A tryptophan on one helix of the target, an ABM domain-containing protein, lies beside a patch of hydrophobic strand residues, with arginines elsewhere in the site offering positive charge. Against this surface sits a 65-residue minibinder with two helices. All structures and binding outcomes here are computed predictions, not laboratory measurements.

Target sequence: MSVLFAATPQPPYYAAIFTSLRTQTDQGYGEMAERMVELAGQQAGYLGAESTRDAEGFGITVSYWESEEAIRQWKHNAEHQIAQEKGHTTWYQHFELRIAKVERAYGKAR

Starting binder: SDDEEDEKELDMFMDLKMQGLLLLYEDYAENGASEEELEKLYEQMQNAMSHFVAQFAAEIKKRKQ

Predicted starting complex, target first:
């Protein structure tokens, strides 16, 4: 079972809020049935993430970060990952990314 | 099911990788990149996503051995 809730610290911290519409592509997700948290968690300053997606492919994924510097380092690392080869798969029809500072947070676990 | 949970985990990972690439895209757009340059970058981002998916598939297959 996946962990549903990020274990964020006391504010302040930052959120990258990604809303998207995935292409209706059958790309063999079931064969990749393994935990990938370690790879995502190797970014300096990453605090965790929460995600959901409906059957039509509309989804929201929020990642949490210690600082603006962590987000800038993330952007810098992404620059080195750009592929030059042509692909045939479009994964996203539509997307929006918003960066926000979290100054207050409240929660209750039962 | 286990398959559904694993698909959600991969799905979230892909979204996370795409977020990082999108920071780069936004930077290019804000610095005056042309429509042609942005379209090329977008294709490069989609190709990078395909490579990440292929890497995960290979890694999962290796672990199941």
């Amino acid at each position: 079972m996946s962990v549903l809730f990020a274990a964020t610290p006391q504010p302040p911290y930052y959120a990258a809020i990604f809303t998207s519409l995935r292409t209706q592509t059958d790309q063999g997700y079931g064969e990749m049935a393994e935990r990938m948290v370690e790879l995502a968690g190797q970014q300096a300053g990453y605090l965790g993430a929460e995600s959901t997606r409906d059957a039509e492919g509309f989804g929201i994924t929020v990642s949490y970060w210690e600082s603006e510097e962590a987000i800038r380092q993330w952007k810098h690392n992404a620059e080195h990952q750009i592929a030059q080869e042509k692909g045939h798969t479009t994964w996203y029809q539509h997307f929006e990314l918003r960066i926000a500072k979290v100054e207050r947070a409240y929660g209750k676990a039962r | 099911s286990d398959d559904e949970e694993d698909e959600k985990e991969l799905d979230m990972f892909m979204d996370l990788k795409m977020q990082g690439l999108l920071l780069l895209y936004e930077d290019y757009a804000e610095n005056g990149a042309s429509e042609e340059e942005l379209e090329k970058l977008y294709e490069q981002m989609q190709n990078a996503m395909s490579h990440f998916v292929a890497q995960f598939a290979a890694e999962i297959k290796k672990r199941k051995q």

Each mutant is made by changing the incumbent, the best binder design so far.

## Mutant 1: Q19E and S50A

Is the Q19E, S50A mutant predicted to bind more strongly than the starting design, or more weakly? Neither; it comes out about the same.

On binder helix 1, Q19 lies against target F18, W74 and L97 and hydrogen-bonds to S63 and the T61 backbone. Glutamate, similar in shape, keeps all but the backbone bond. On helix 2, alanine replaces serine's hydrogen bond to target W91 with nonpolar contact. The lost bonds appear dispensable, and the starting design stays.

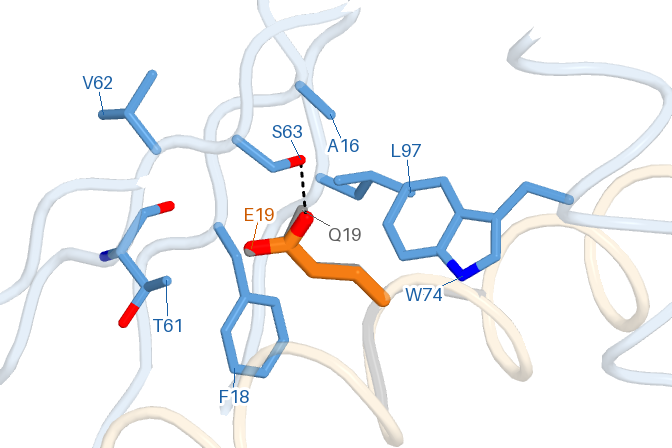
Q19E among target F18, T61, S63, W74 and L97, with the old side chain gray, the new one orange and target residues blue. These views use one predicted model apiece and draw its polar contacts as dashes; the description keeps to bonds found in a majority of the models.

## Mutant 2: N47G

How should N47G be categorised: expected to enhance affinity, reduce it or leave it alone? It is predicted to enhance affinity.

Binder N47 hydrogen-bonds to the backbone of target E85 and G87 and rests on K86, whereas glycine only grazes this loop. Binder E43 now meets target K86 and bonds to the G87 backbone, and binder Q44 bonds to the target A83 backbone. Removing the side chain may let the loop settle against these neighbours. This mutant becomes the incumbent.

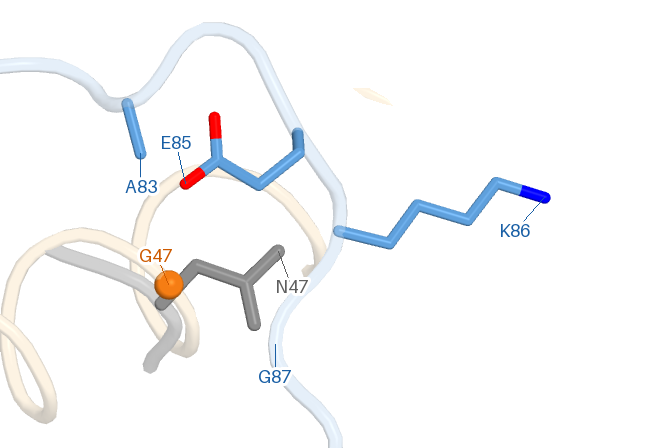
N47G beside target A83, E85, K86 and G87.

## Mutant 3: M14E and E26I

Do M14E and E26I enhance predicted binding? No, they reduce it sharply.

Binder M14 lies against target R22 and W91, while binder E26 only skims target L97. The mutant cannot be placed reliably, so its contacts are unknown. Putting a charge where methionine covers an aromatic ring is a plausible cost, but the changes are not tested separately.

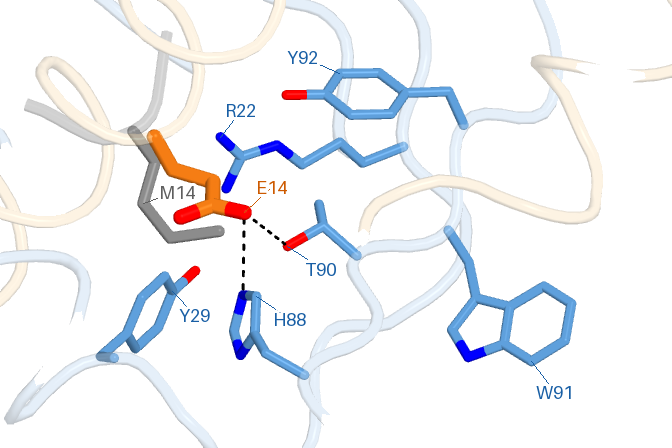
M14E near target R22, Y29, W91 and Y92.

## Mutant 4: L21A and S50F

Which better describes the L21A, S50F mutant: a stronger predicted binder than the incumbent, or a weaker one? A much weaker one.

In the incumbent, L21 contacts target I82 and S50 hydrogen-bonds to target W91. No trustworthy arrangement emerges for the mutant. Alanine removes hydrophobic surface and phenylalanine may crowd the target's tryptophan, so either or both could be responsible.

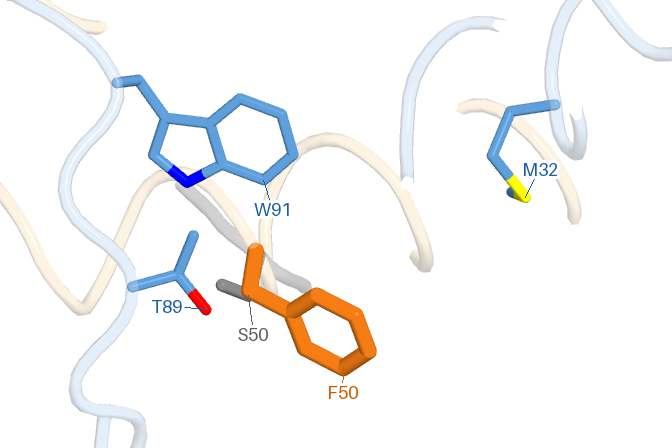
S50F near target M32, T89 and W91.

## Mutant 5: G20R and A57E

Is the pair G20R and A57E predicted to be affinity-enhancing, affinity-reducing or neutral? Affinity-reducing.

Binder G20 hardly reaches target W74 and A78. Arginine contacts both, plus N77, and bonds to the W74 backbone. However, binder D11 loses some of its contact with target R22 and R53, and binder L21 leaves target I82. Binder position 57 has no lasting partner in either form. The local gain may be outweighed by disturbance elsewhere, and neither change is kept.

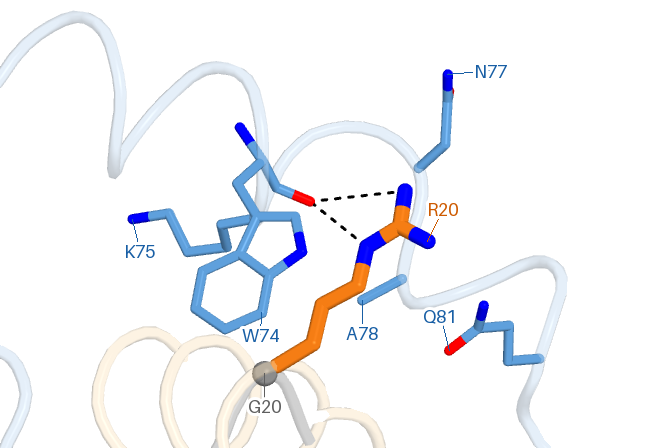
G20R beside target W74, N77 and A78.

## Mutant 6: H51R

Does H51R strengthen binding in the prediction? No, binding is essentially unaltered.

The histidine brushes target A83 and E85, and arginine brushes Q81 and A83. Neither engages firmly, which fits the result. New contacts from binder F56 and I60 to target M36 and A33 bring no clear benefit, and the incumbent stands.

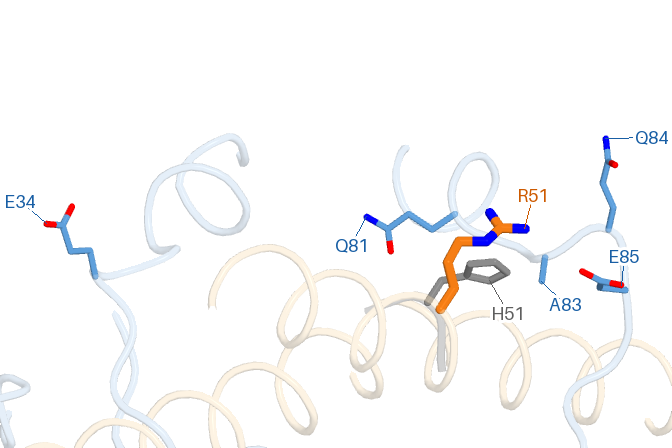
H51R near target Q81, A83 and E85.

## Mutant 7: L23W and G47T

With L23W and G47T, is modelled binding stronger or weaker than the incumbent's? Far weaker.

Binder L23 nestles among target I71, W74, K75, L97 and I99, and binder G47 sits lightly by the target's A83 to G87 loop. The mutant yields no dependable complex. Tryptophan may overfill the leucine's pocket, and branched threonine may obstruct the loop, but their effects cannot be separated.

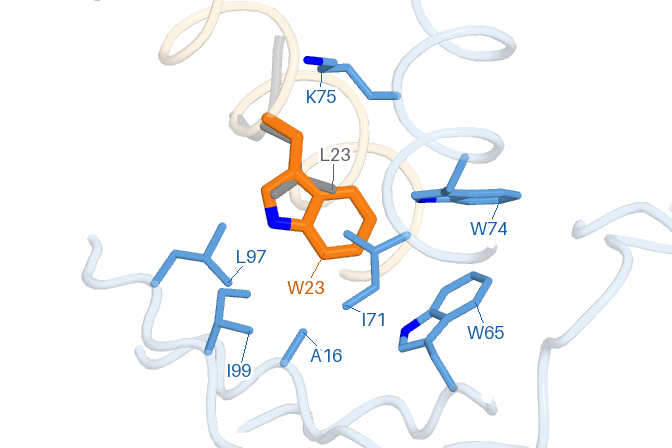
L23W among target I71, W74, K75, L97 and I99.

## Mutant 8: L21F and L23A

Should L21F with L23A be expected to raise affinity, lower it or make no difference? The prediction is lower affinity.

Alanine at binder position 23 retains only target K75, giving up I71, W74, L97 and I99. Phenylalanine at 21 keeps target I82 and adds A78 and Q81. The likely reading is that this broader contact cannot repay an emptied hydrophobic pocket. Both leucines stay.

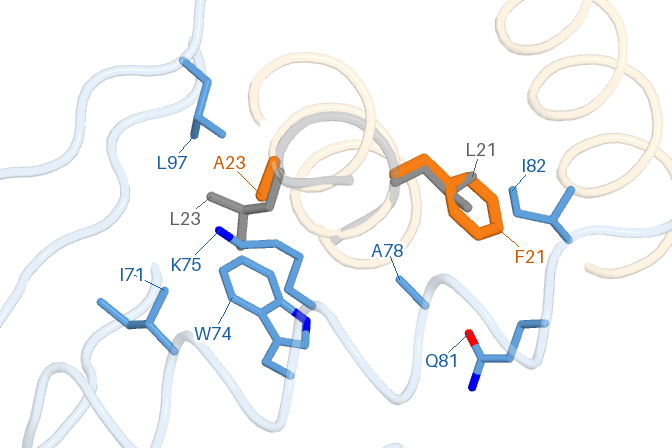
L23A and L21F with target I71, W74, K75, A78, Q81, I82 and L97.

## Mutant 9: M12R and E43A

Do M12R and E43A improve computed binding? No, it stays about level.

Binder M12 lies along target A49, E50 and S51; arginine keeps A49 and hydrogen-bonds to its backbone and to S51. Alanine at binder position 43 loses the salt bridge to target K86, yet still touches it and keeps the backbone bond to G87. Gains and losses may cancel, or each may be small. The incumbent stays.

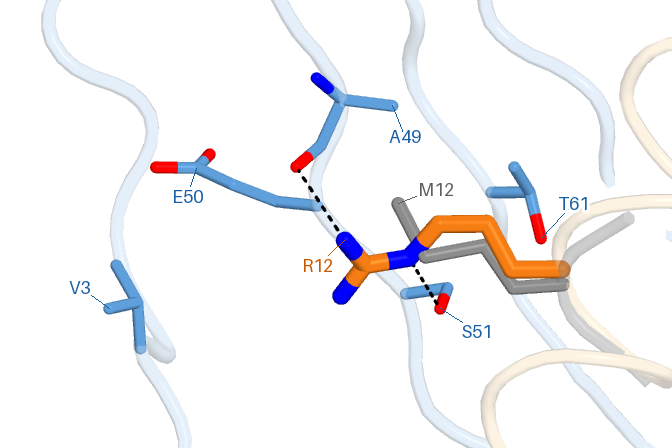
M12R beside target A49, E50 and S51.

## Mutant 10: F13Q and Q55A

Is the F13Q, Q55A mutant a stronger or a weaker predicted binder than the incumbent? A much stronger one.

Binder F13 rests on target A40, whereas glutamine merely skims L39. Binder Q55 contacts target M36 and E38 and bonds to the E38 backbone, whereas alanine just grazes R35 and V37. Meanwhile, binder L16 picks up target A40 and binder E5 reaches target M1.

These contacts do not readily explain so large a gain. Smaller side chains may give this target loop room to settle. Both changes pass into the new incumbent.

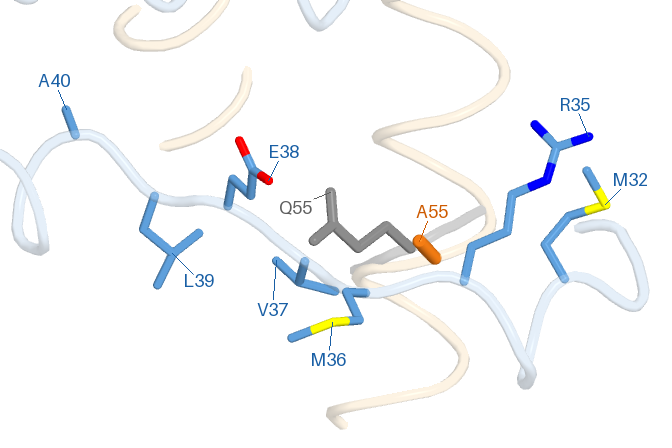
Q55A near target R35, M36, V37 and E38.

## Mutant 11: D27E

Where does D27E fall in predicted affinity: enhancing, reducing or neutral? Neutral.

Aspartate and glutamate both lie against target K75 and form a salt bridge with it. The flexible lysine presumably accommodates the extra methylene. The binder keeps D27.

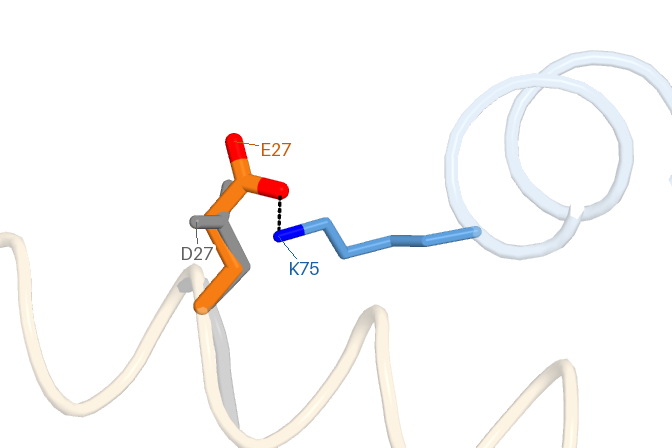
D27E beside target K75.

## Mutant 12: Y28A

Is Y28A expected to enhance binding? No, predicted binding hardly moves.

Binder Y28 makes only glancing contact with target E79, and alanine has no persistent partner. The ring seems to contribute little from the edge of the interface. The incumbent is unchanged.

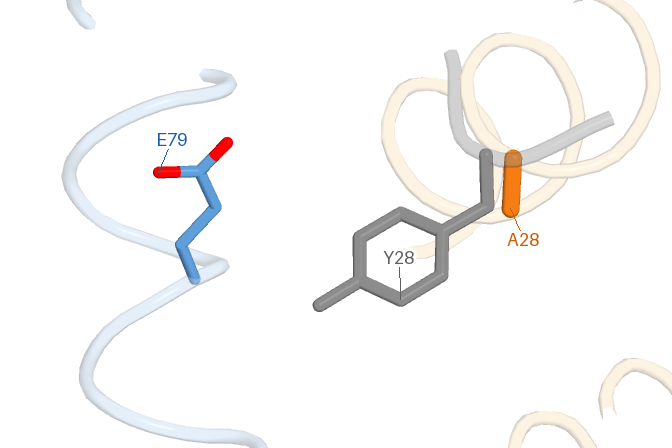
Y28A near target E79.

## Mutant 13: E43T and F52R

Do E43T and F52R make a stronger modelled binder, or a weaker one? A far weaker one.

Threonine at binder position 43 loses both the salt bridge to target K86 and the backbone bond to G87. Binder F52 covers target V37 and L39, while arginine only brushes M36 and Q81. Binder Q44 and Q46 also lose their holds on target A83 and G87.

The earlier E43A mutant lacks the salt bridge too, without a net penalty. That points toward the lost hydrophobic cover or the loosened loop, though neither is isolated here.

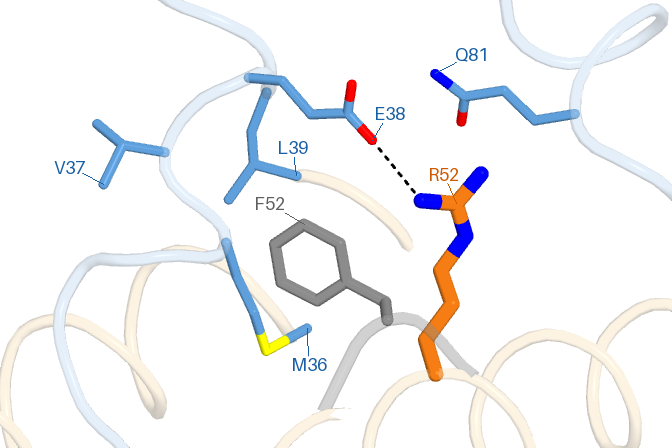
F52R near target M36, V37, L39 and Q81.

## Mutant 14: A58V

Is A58V computed to increase affinity, decrease it or leave it alone? It leaves it much the same.

Binder A58 scarcely reaches target A33, and valine finds no consistent contact. Extra hydrophobic bulk probably earns nothing without a surface to cover, and the change is not kept.

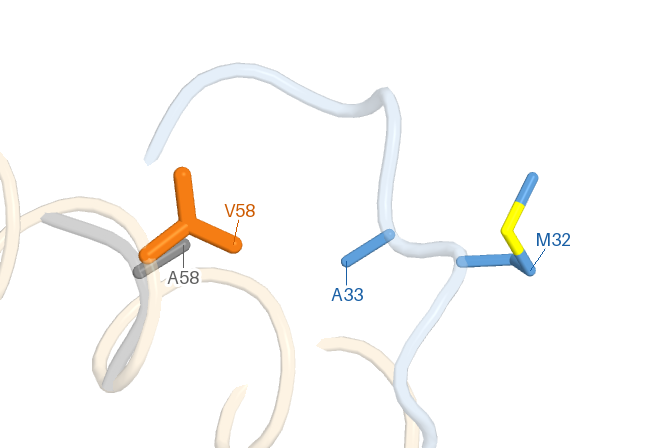
A58V near target M32 and A33.

## Mutant 15: L41I and A48T

Does L41I with A48T enhance predicted binding? No, it is roughly equivalent.

Binder L41 rests on target I82, which isoleucine only grazes. Threonine at binder position 48 turns alanine's faint contact into a hydrogen bond to the target A83 backbone, while binder Q44 shifts its bond from target A83 to Q84. This looks like an exchange of contacts without net gain, and the incumbent holds.

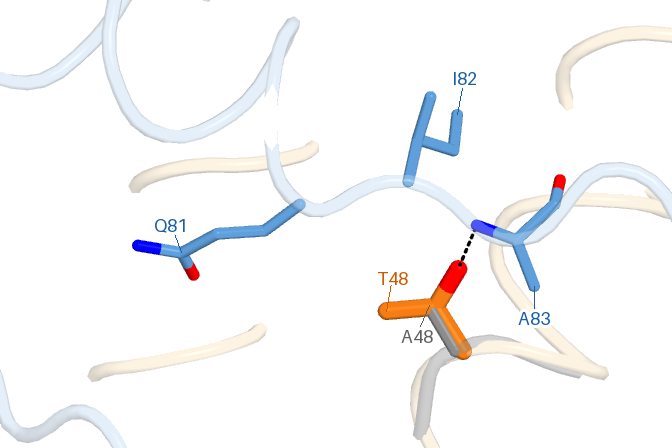
A48T beside target Q81, I82 and A83.

## Mutant 16: G20Q and Q46M

Which describes the G20Q, Q46M mutant: stronger than the incumbent in predicted binding, or weaker? Stronger.

Where glycine hardly reaches the target, glutamine lies against its W74 and A78 and bonds to the W74 backbone. Methionine at binder position 46 touches target G87, as glutamine does in the incumbent. Binder K17 also gains a bond to the target E38 backbone.

Arginine at position 20 makes similar contacts in a mutant that fares worse, so the W74 bond alone is no explanation. A smaller, neutral side chain may fit without disturbing binder D11, but the accompanying changes differ too. G20Q and Q46M are both kept.

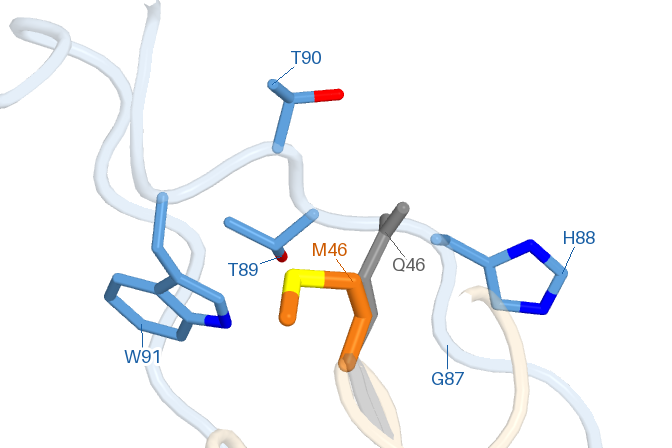
Q46M near target G87, T90 and W91.

## The resulting design

The best design overall is mutant 16, which carries F13Q, G20Q, Q46M, N47G and Q55A. It is predicted to bind far better than the start, with a confidently modelled interface.

Final binder: SDDEEDEKELDMQMDLKMQQLLLLYEDYAENGASEEELEKLYEQMMGAMSHFVAAFAAEIKKRKQ

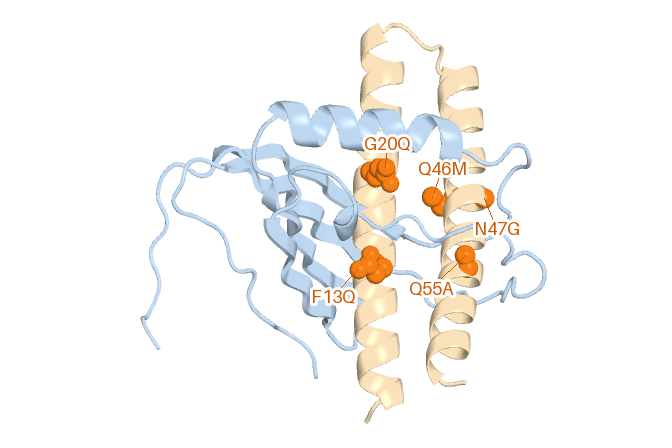
The whole final complex, with the target pale blue, the binder pale orange and side chains that differ from the start as orange spheres.

## What this target wants from a binder

The predictions favor a first helix that matches both charge and hydrophobic shape. Acidic binder D11 and D15 pair with target R22 and R53, and either acid at binder position 27 pairs with target K75. Binder M14, L16, M18, L22, L23 and L24 supply nonpolar contact, with L23 filling the pocket by target W74. Binder Q19 and Q20 add hydrogen bonds nearby. Positions 11, 15, 16, 18, 22 and 24 are never varied, so their roles rest on modelled contacts alone.

On the second helix, the predictions favor hydrophobic F52 over target V37 and L39, and binder M49 and V53 against target W91. They also favor room beside the target's loops: glycine at binder position 47, with positions 43 and 44 bonding to the target backbone, and the smaller pair Q13 and A55.

The changes to avoid, each seen only alongside another, are a charge replacing binder M14 or F52, a much larger or smaller residue at 23, and the pairs L21A with S50F and G20R with A57E. The changes tried at peripheral binder positions 28, 51 and 58 make little predicted difference.